The target is an HxlR family transcriptional regulator from Streptomyces, possibly a single domain of it, and the binder is an antibody Fv.

Target sequence: MTRERAQDPNVCGVTAAIAVIDGKWKTVLLWVLESGPHRPAELRRRLPGLSEKVLTQALREMETDGLVHREVHDVLPLKTVYSLTDFGRELSEALAPLSDWGHRRLEKMAAP

Starting Fv: VH: QVQLVQSGAEVKKPGSSVKVSCKASGGAFTFYMISWVRQAPGQGLEWMGGIATYYRLKNYAQKFQGRVTITADESTSTAYMELSSLRSEDTAVYYCARSPFHYFYFEFWGQGTLVTVSS VL: DIVMTQSPDSLAVSLGERATINCKSSQSARKGLFSRDHGAWYQQKPGQPPKLLIYWDSKRNSGVPDRFSGSGSGTDFTLTISSLQAEDVAVYYCQQDNGETVTFGQGTKVEIK

The site was mostly helical, with hydrophobic Val28, Trp31 and Val32 alongside charged Glu34, Arg46, Asp100 and Glu107. Antibody residues are marked heavy or light and numbered sequentially along each chain; unmarked residues are the target's. Each step was compared with the parent, the best design up to that point. All structures and outcomes here were computed, and none was checked by experiment.

## Step 1: heavy 57

Heavy Leu57Pro, in CDR-H2, was predicted to impair binding. The leucine had rested against Trp31, Val32, Arg46 and Leu47, but the mutant could not be placed reliably on the target. Proline's shorter reach and constrained backbone may have been responsible.

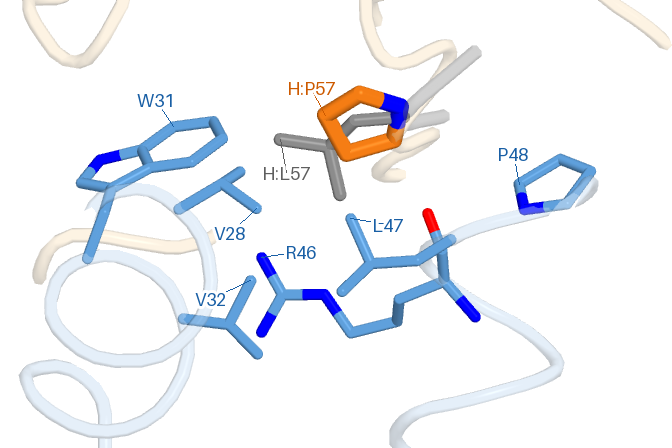
Heavy Leu57Pro near Trp31, Val32, Arg46 and Leu47, with the old side chain gray, the new one orange and target residues blue. In every panel, a dashed line is a polar contact in that particular model; the text counts only contacts that most of the models share.

## Step 2: heavy 100 and light 32

Heavy Pro100Leu (CDR-H3) with light Gly32Tyr (CDR-L1) was predicted to be tolerated, and the parent stayed. Leucine lay against His103 as proline had. The glycine had only grazed Glu34, and tyrosine found no lasting partner, so the extra bulk added little to the interface.

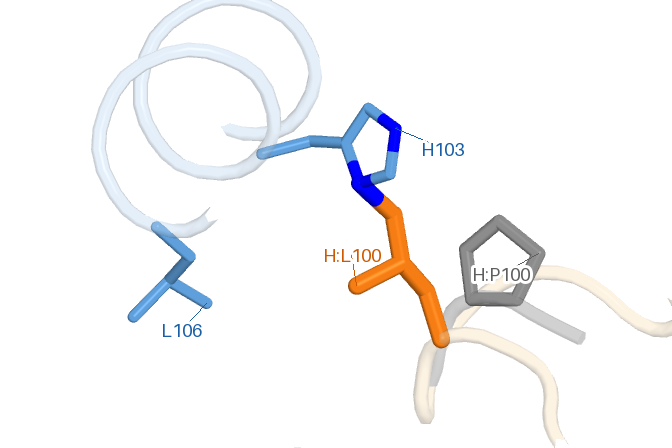
Heavy Pro100Leu beside His103 and Leu106.

## Step 3: heavy 57 and 101

Heavy Leu57Ile with heavy Phe101Leu (CDR-H3) underperformed in silico. Isoleucine kept Trp31 and Leu47 but lost Val32 and Arg46. Heavy Leu101 made a backbone hydrogen bond to His103 in place of the ring's packing on Val28 and Trp31, and heavy Phe104 also left Trp31. Thinner hydrophobic coverage was the likely cost, though neither mutation was tried alone.

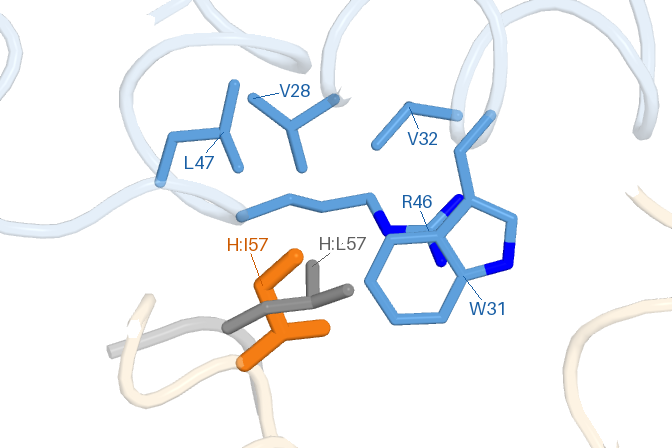
Heavy Leu57Ile among Val28, Trp31, Val32, Arg46 and Leu47.

## Step 4: light 98

Light Asn98Ser, in CDR-L3, left predicted affinity essentially unchanged and was not kept. Neither small polar side chain engaged the target consistently. Elsewhere, heavy Tyr105 gained a hydrogen bond to His103 while some hydrophobic packing was lost.

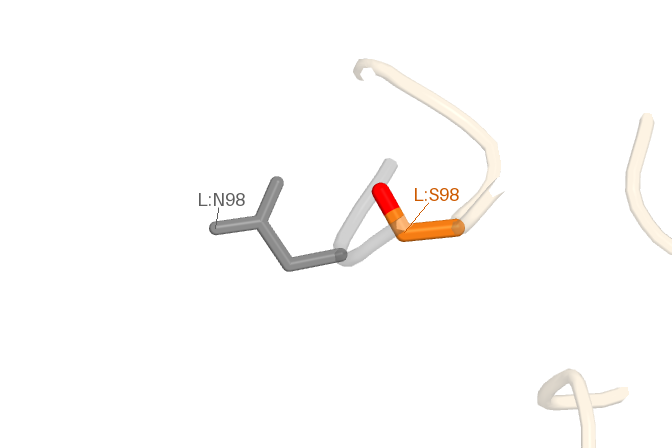
Light Asn98Ser, with no target residue near enough to be drawn.

## Step 5: light 34

With light Phe34Val, in CDR-L1, predicted affinity increased, and the mutant became the parent. Phenylalanine had lain on Ala96 and Ser99; valine met Trp31 in a shifted pose. Heavy Tyr103 now packed against His103, and heavy Tyr105 hydrogen-bonded to His103 and Glu107, although heavy Met33 and heavy Leu57 lost Trp31. The smaller side chain may have let the Fv settle more favorably.

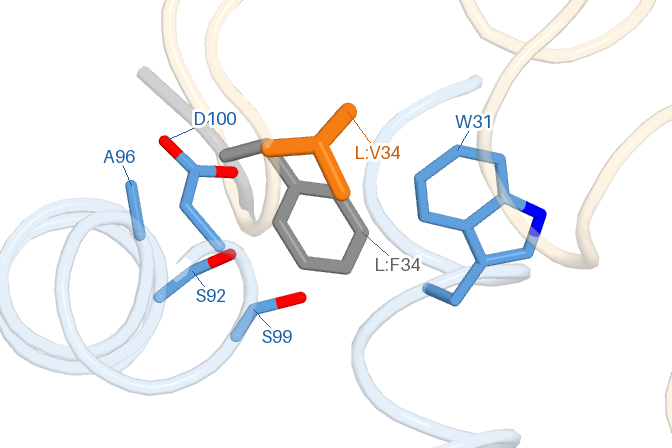
Light Phe34Val with Trp31, Ser92, Ala96, Ser99 and Asp100.

## Step 6: light 33 and 36

Light Leu33Ser with light Arg36Leu, both in CDR-L1, made no clear difference to predicted binding and was set aside. Serine lost the leucine's packing on Leu30, Trp31 and Leu95, along with its backbone hydrogen bonds. Light Leu36 touched Glu93, whereas arginine had contacted Trp31 and formed a salt bridge with Glu34. The pose moved, and new contacts, including a salt bridge from heavy Arg98 to Glu107, may have compensated.

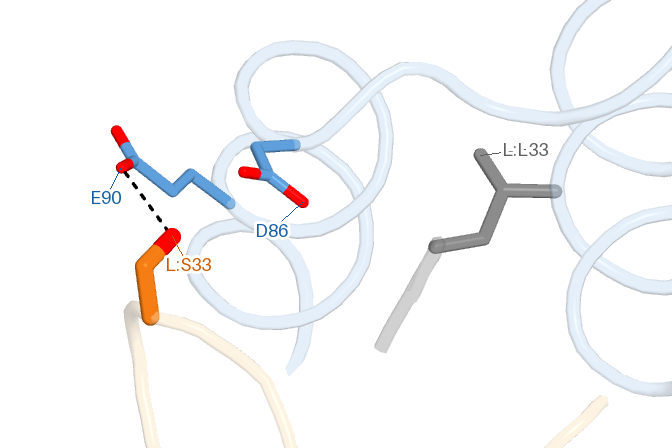
Light Leu33Ser near Asp86 and Glu90, with the old binder superimposed on the new pose.

## Step 7: heavy 105 and light 99

Heavy Tyr105Arg (CDR-H3) with light Gly99Lys (CDR-L3) outperformed the parent in silico, and both were carried forward. Arginine exchanged the tyrosine's hydrogen bonds to His103 and Glu107 for a salt bridge with Asp100. Lysine formed a salt bridge with Glu34, where glycine had merely brushed Trp31. The pose shifted, returning heavy Met33 to Trp31. Pairing positive charges with these acids plausibly helped, but the two contributions could not be separated.

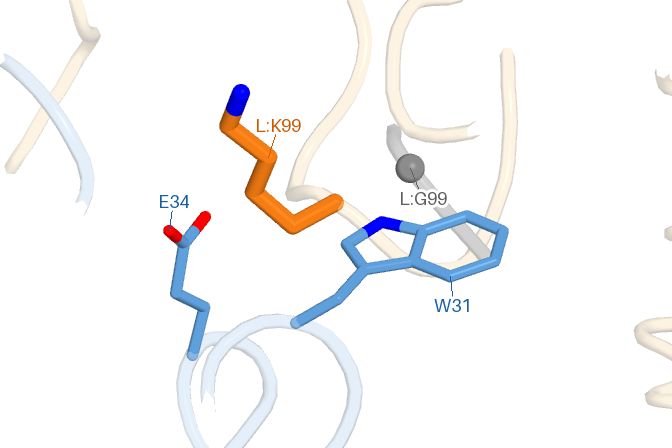
Light Gly99Lys beside Trp31 and Glu34.

## Step 8: heavy 32 and light 100

Heavy Tyr32Phe (CDR-H1) with light Glu100Lys (CDR-L3) was predicted to be neutral, so the parent remained. Phenylalanine stayed on His103 and replaced a hydrogen bond to Glu107 with packing. The glutamate had touched Ser35; lysine reached Trp31 and formed a salt bridge with Glu34. Light Lys99 lost its packing on Glu34, suggesting that the neighboring lysines competed for that acid.

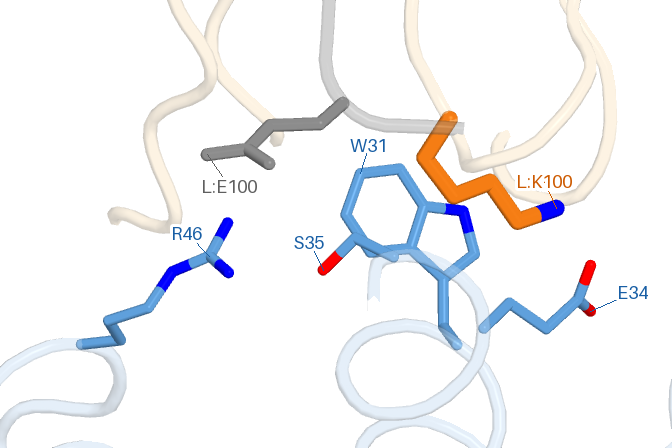
Light Glu100Lys with Trp31, Glu34, Ser35 and Arg46.

## Step 9: heavy 100

Predicted affinity decreased with heavy Pro100Tyr. Tyrosine kept proline's contact with His103 and added packing and a hydrogen bond to Glu107. However, the pose changed: heavy Tyr32 left His103, heavy Met33 left Trp31, and heavy Arg98 lost its salt bridge with Glu107. Since leucine had been tolerated here in an earlier parent, the bulky ring seemed a likelier cause than the loss of proline.

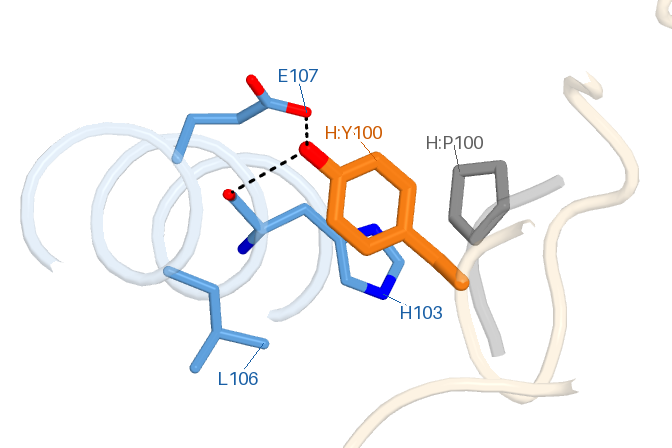
Heavy Pro100Tyr beside His103, Leu106 and Glu107.

## Step 10: light 39

Light Gly39Leu, in CDR-L1, gave a poorer predicted binder. Neither residue held a contact with the target, but heavy Tyr103 lost its packing and hydrogen bond to Ala96. Direct contacts did not explain the result; the added side chain may have crowded neighboring loops.

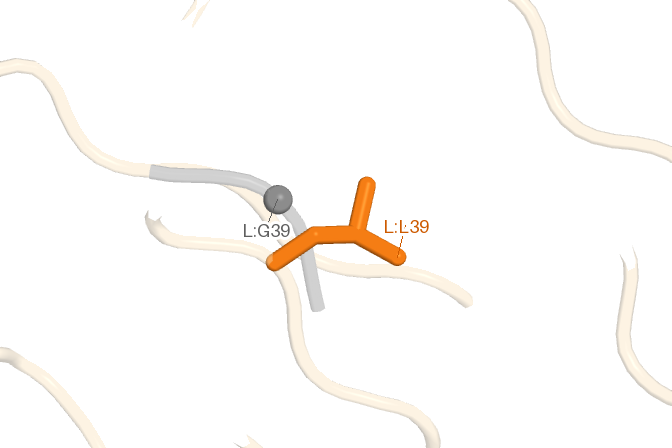
Light Gly39Leu, with no target residue close enough to show.

## Step 11: heavy 32 and 54

Heavy Tyr32Asn with heavy Tyr54Phe (CDR-H2) was predicted to be damaging. Asparagine only skimmed His103 and Glu107, which tyrosine had engaged through packing and a hydrogen bond, respectively. Heavy Phe54 preserved the contact with Lys24. Losing the ring at heavy 32 was therefore the more plausible cause, though it was not isolated.

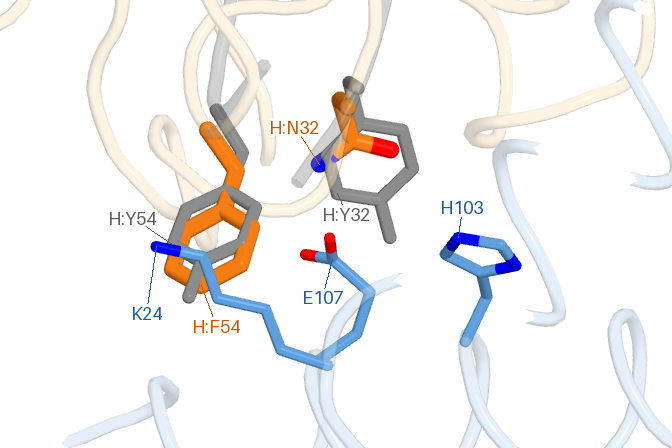
Heavy Tyr32Asn and heavy Tyr54Phe with Lys24, His103 and Glu107.

## Step 12: heavy 32 and light 100

Heavy Tyr32Phe with light Glu100Met was predicted to improve binding, and this design became the parent. Phenylalanine again packed against His103 and Glu107. Methionine left the glutamate's partner, Ser35, for Trp31 and Val32, while heavy His102 gained Leu95. Step 8 differed only in having lysine at light 100, so methionine was the better choice there, probably because its flexible nonpolar chain suited this hydrophobic patch. Whether heavy Phe32 also helped remained unknown.

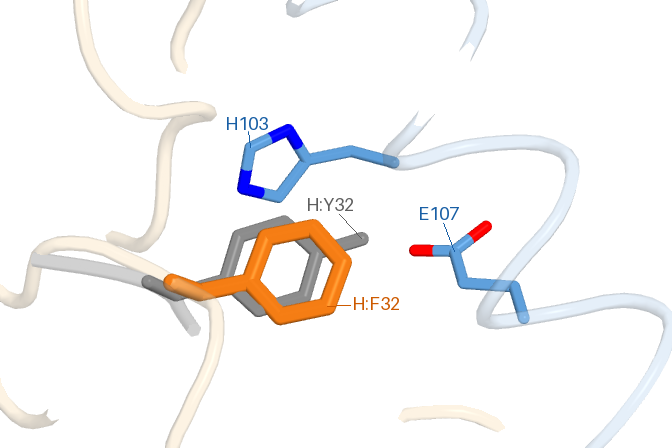
Heavy Tyr32Phe against His103 and Glu107.

## Step 13: heavy 31

Heavy Phe31Tyr, in CDR-H1, performed about as well as the parent in silico and was not adopted. Phenylalanine had packed on Leu106, with its backbone hydrogen-bonded to His103. Tyrosine kept only a glancing contact with Leu106, suggesting that those interactions were not decisive.

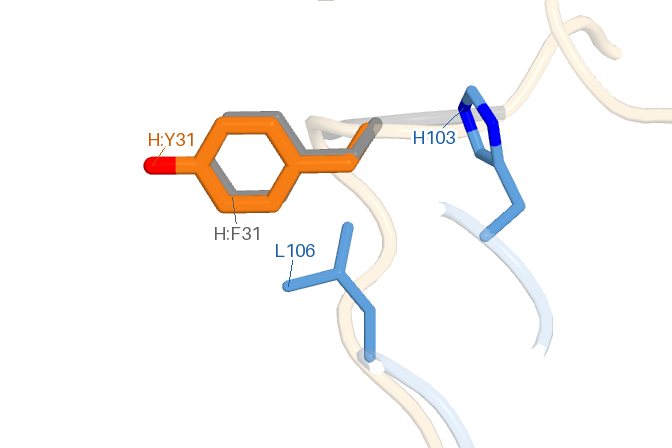
Heavy Phe31Tyr near His103 and Leu106.

## Step 14: light 31

Light Lys31Leu, in CDR-L1, was predicted to be tolerated, and the parent stood. Lysine had no persistent partner, while leucine touched Arg89 and Glu90. A nonpolar group probably gained little against these charged residues.

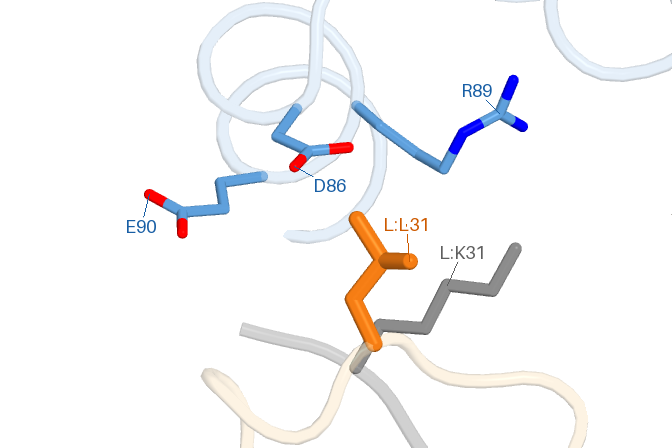
Light Lys31Leu near Asp86, Arg89 and Glu90.

## What the predictions favored

The best design came from step 12 and carried heavy Tyr32Phe and Tyr105Arg with light Phe34Val, Gly99Lys and Glu100Met. It was a far better predicted binder than the start, although its modelled interface was only moderately confident.

Final Fv: VH: QVQLVQSGAEVKKPGSSVKVSCKASGGAFTFFMISWVRQAPGQGLEWMGGIATYYRLKNYAQKFQGRVTITADESTSTAYMELSSLRSEDTAVYYCARSPFHYFRFEFWGQGTLVTVSS VL: DIVMTQSPDSLAVSLGERATINCKSSQSARKGLVSRDHGAWYQQKPGQPPKLLIYWDSKRNSGVPDRFSGSGSGTDFTLTISSLQAEDVAVYYCQQDNKMTVTFGQGTKVEIK

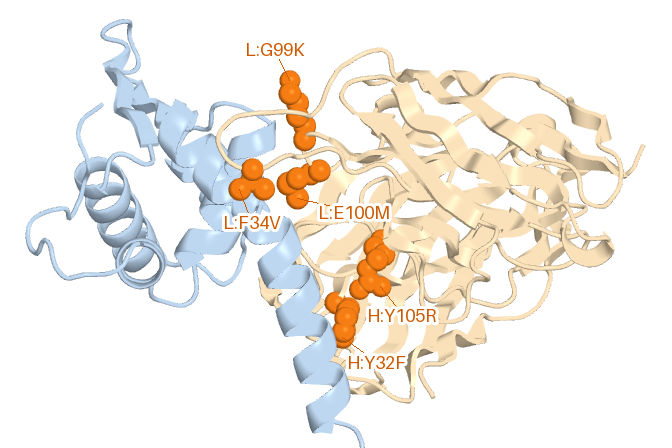
The final complex, with the target pale blue, the binder pale orange and side chains that differ from the start as orange spheres.

The predictions favored hydrophobic coverage of Trp31 and Val32, supplied by heavy Leu57 and light Met100, with heavy Met33, Phe101, His102 and Phe104 also surrounding Trp31. At His103 and Glu107, they favored an aromatic ring at heavy 32 and a compact residue at heavy 100. Positive side chains suited the nearby acids, with heavy Arg105 pairing with Asp100 and heavy Arg98 with Glu107.

Valine was preferred to phenylalanine at light 34, where it ended up against Ala94. Light Lys99 finished on Ser35, so its earlier salt bridge with Glu34 appeared dispensable. The changes to avoid, according to the predictions, were proline at heavy 57, tyrosine at heavy 100, leucine at light 39, and the paired mutations that thinned packing around Trp31 or removed the ring at heavy 32.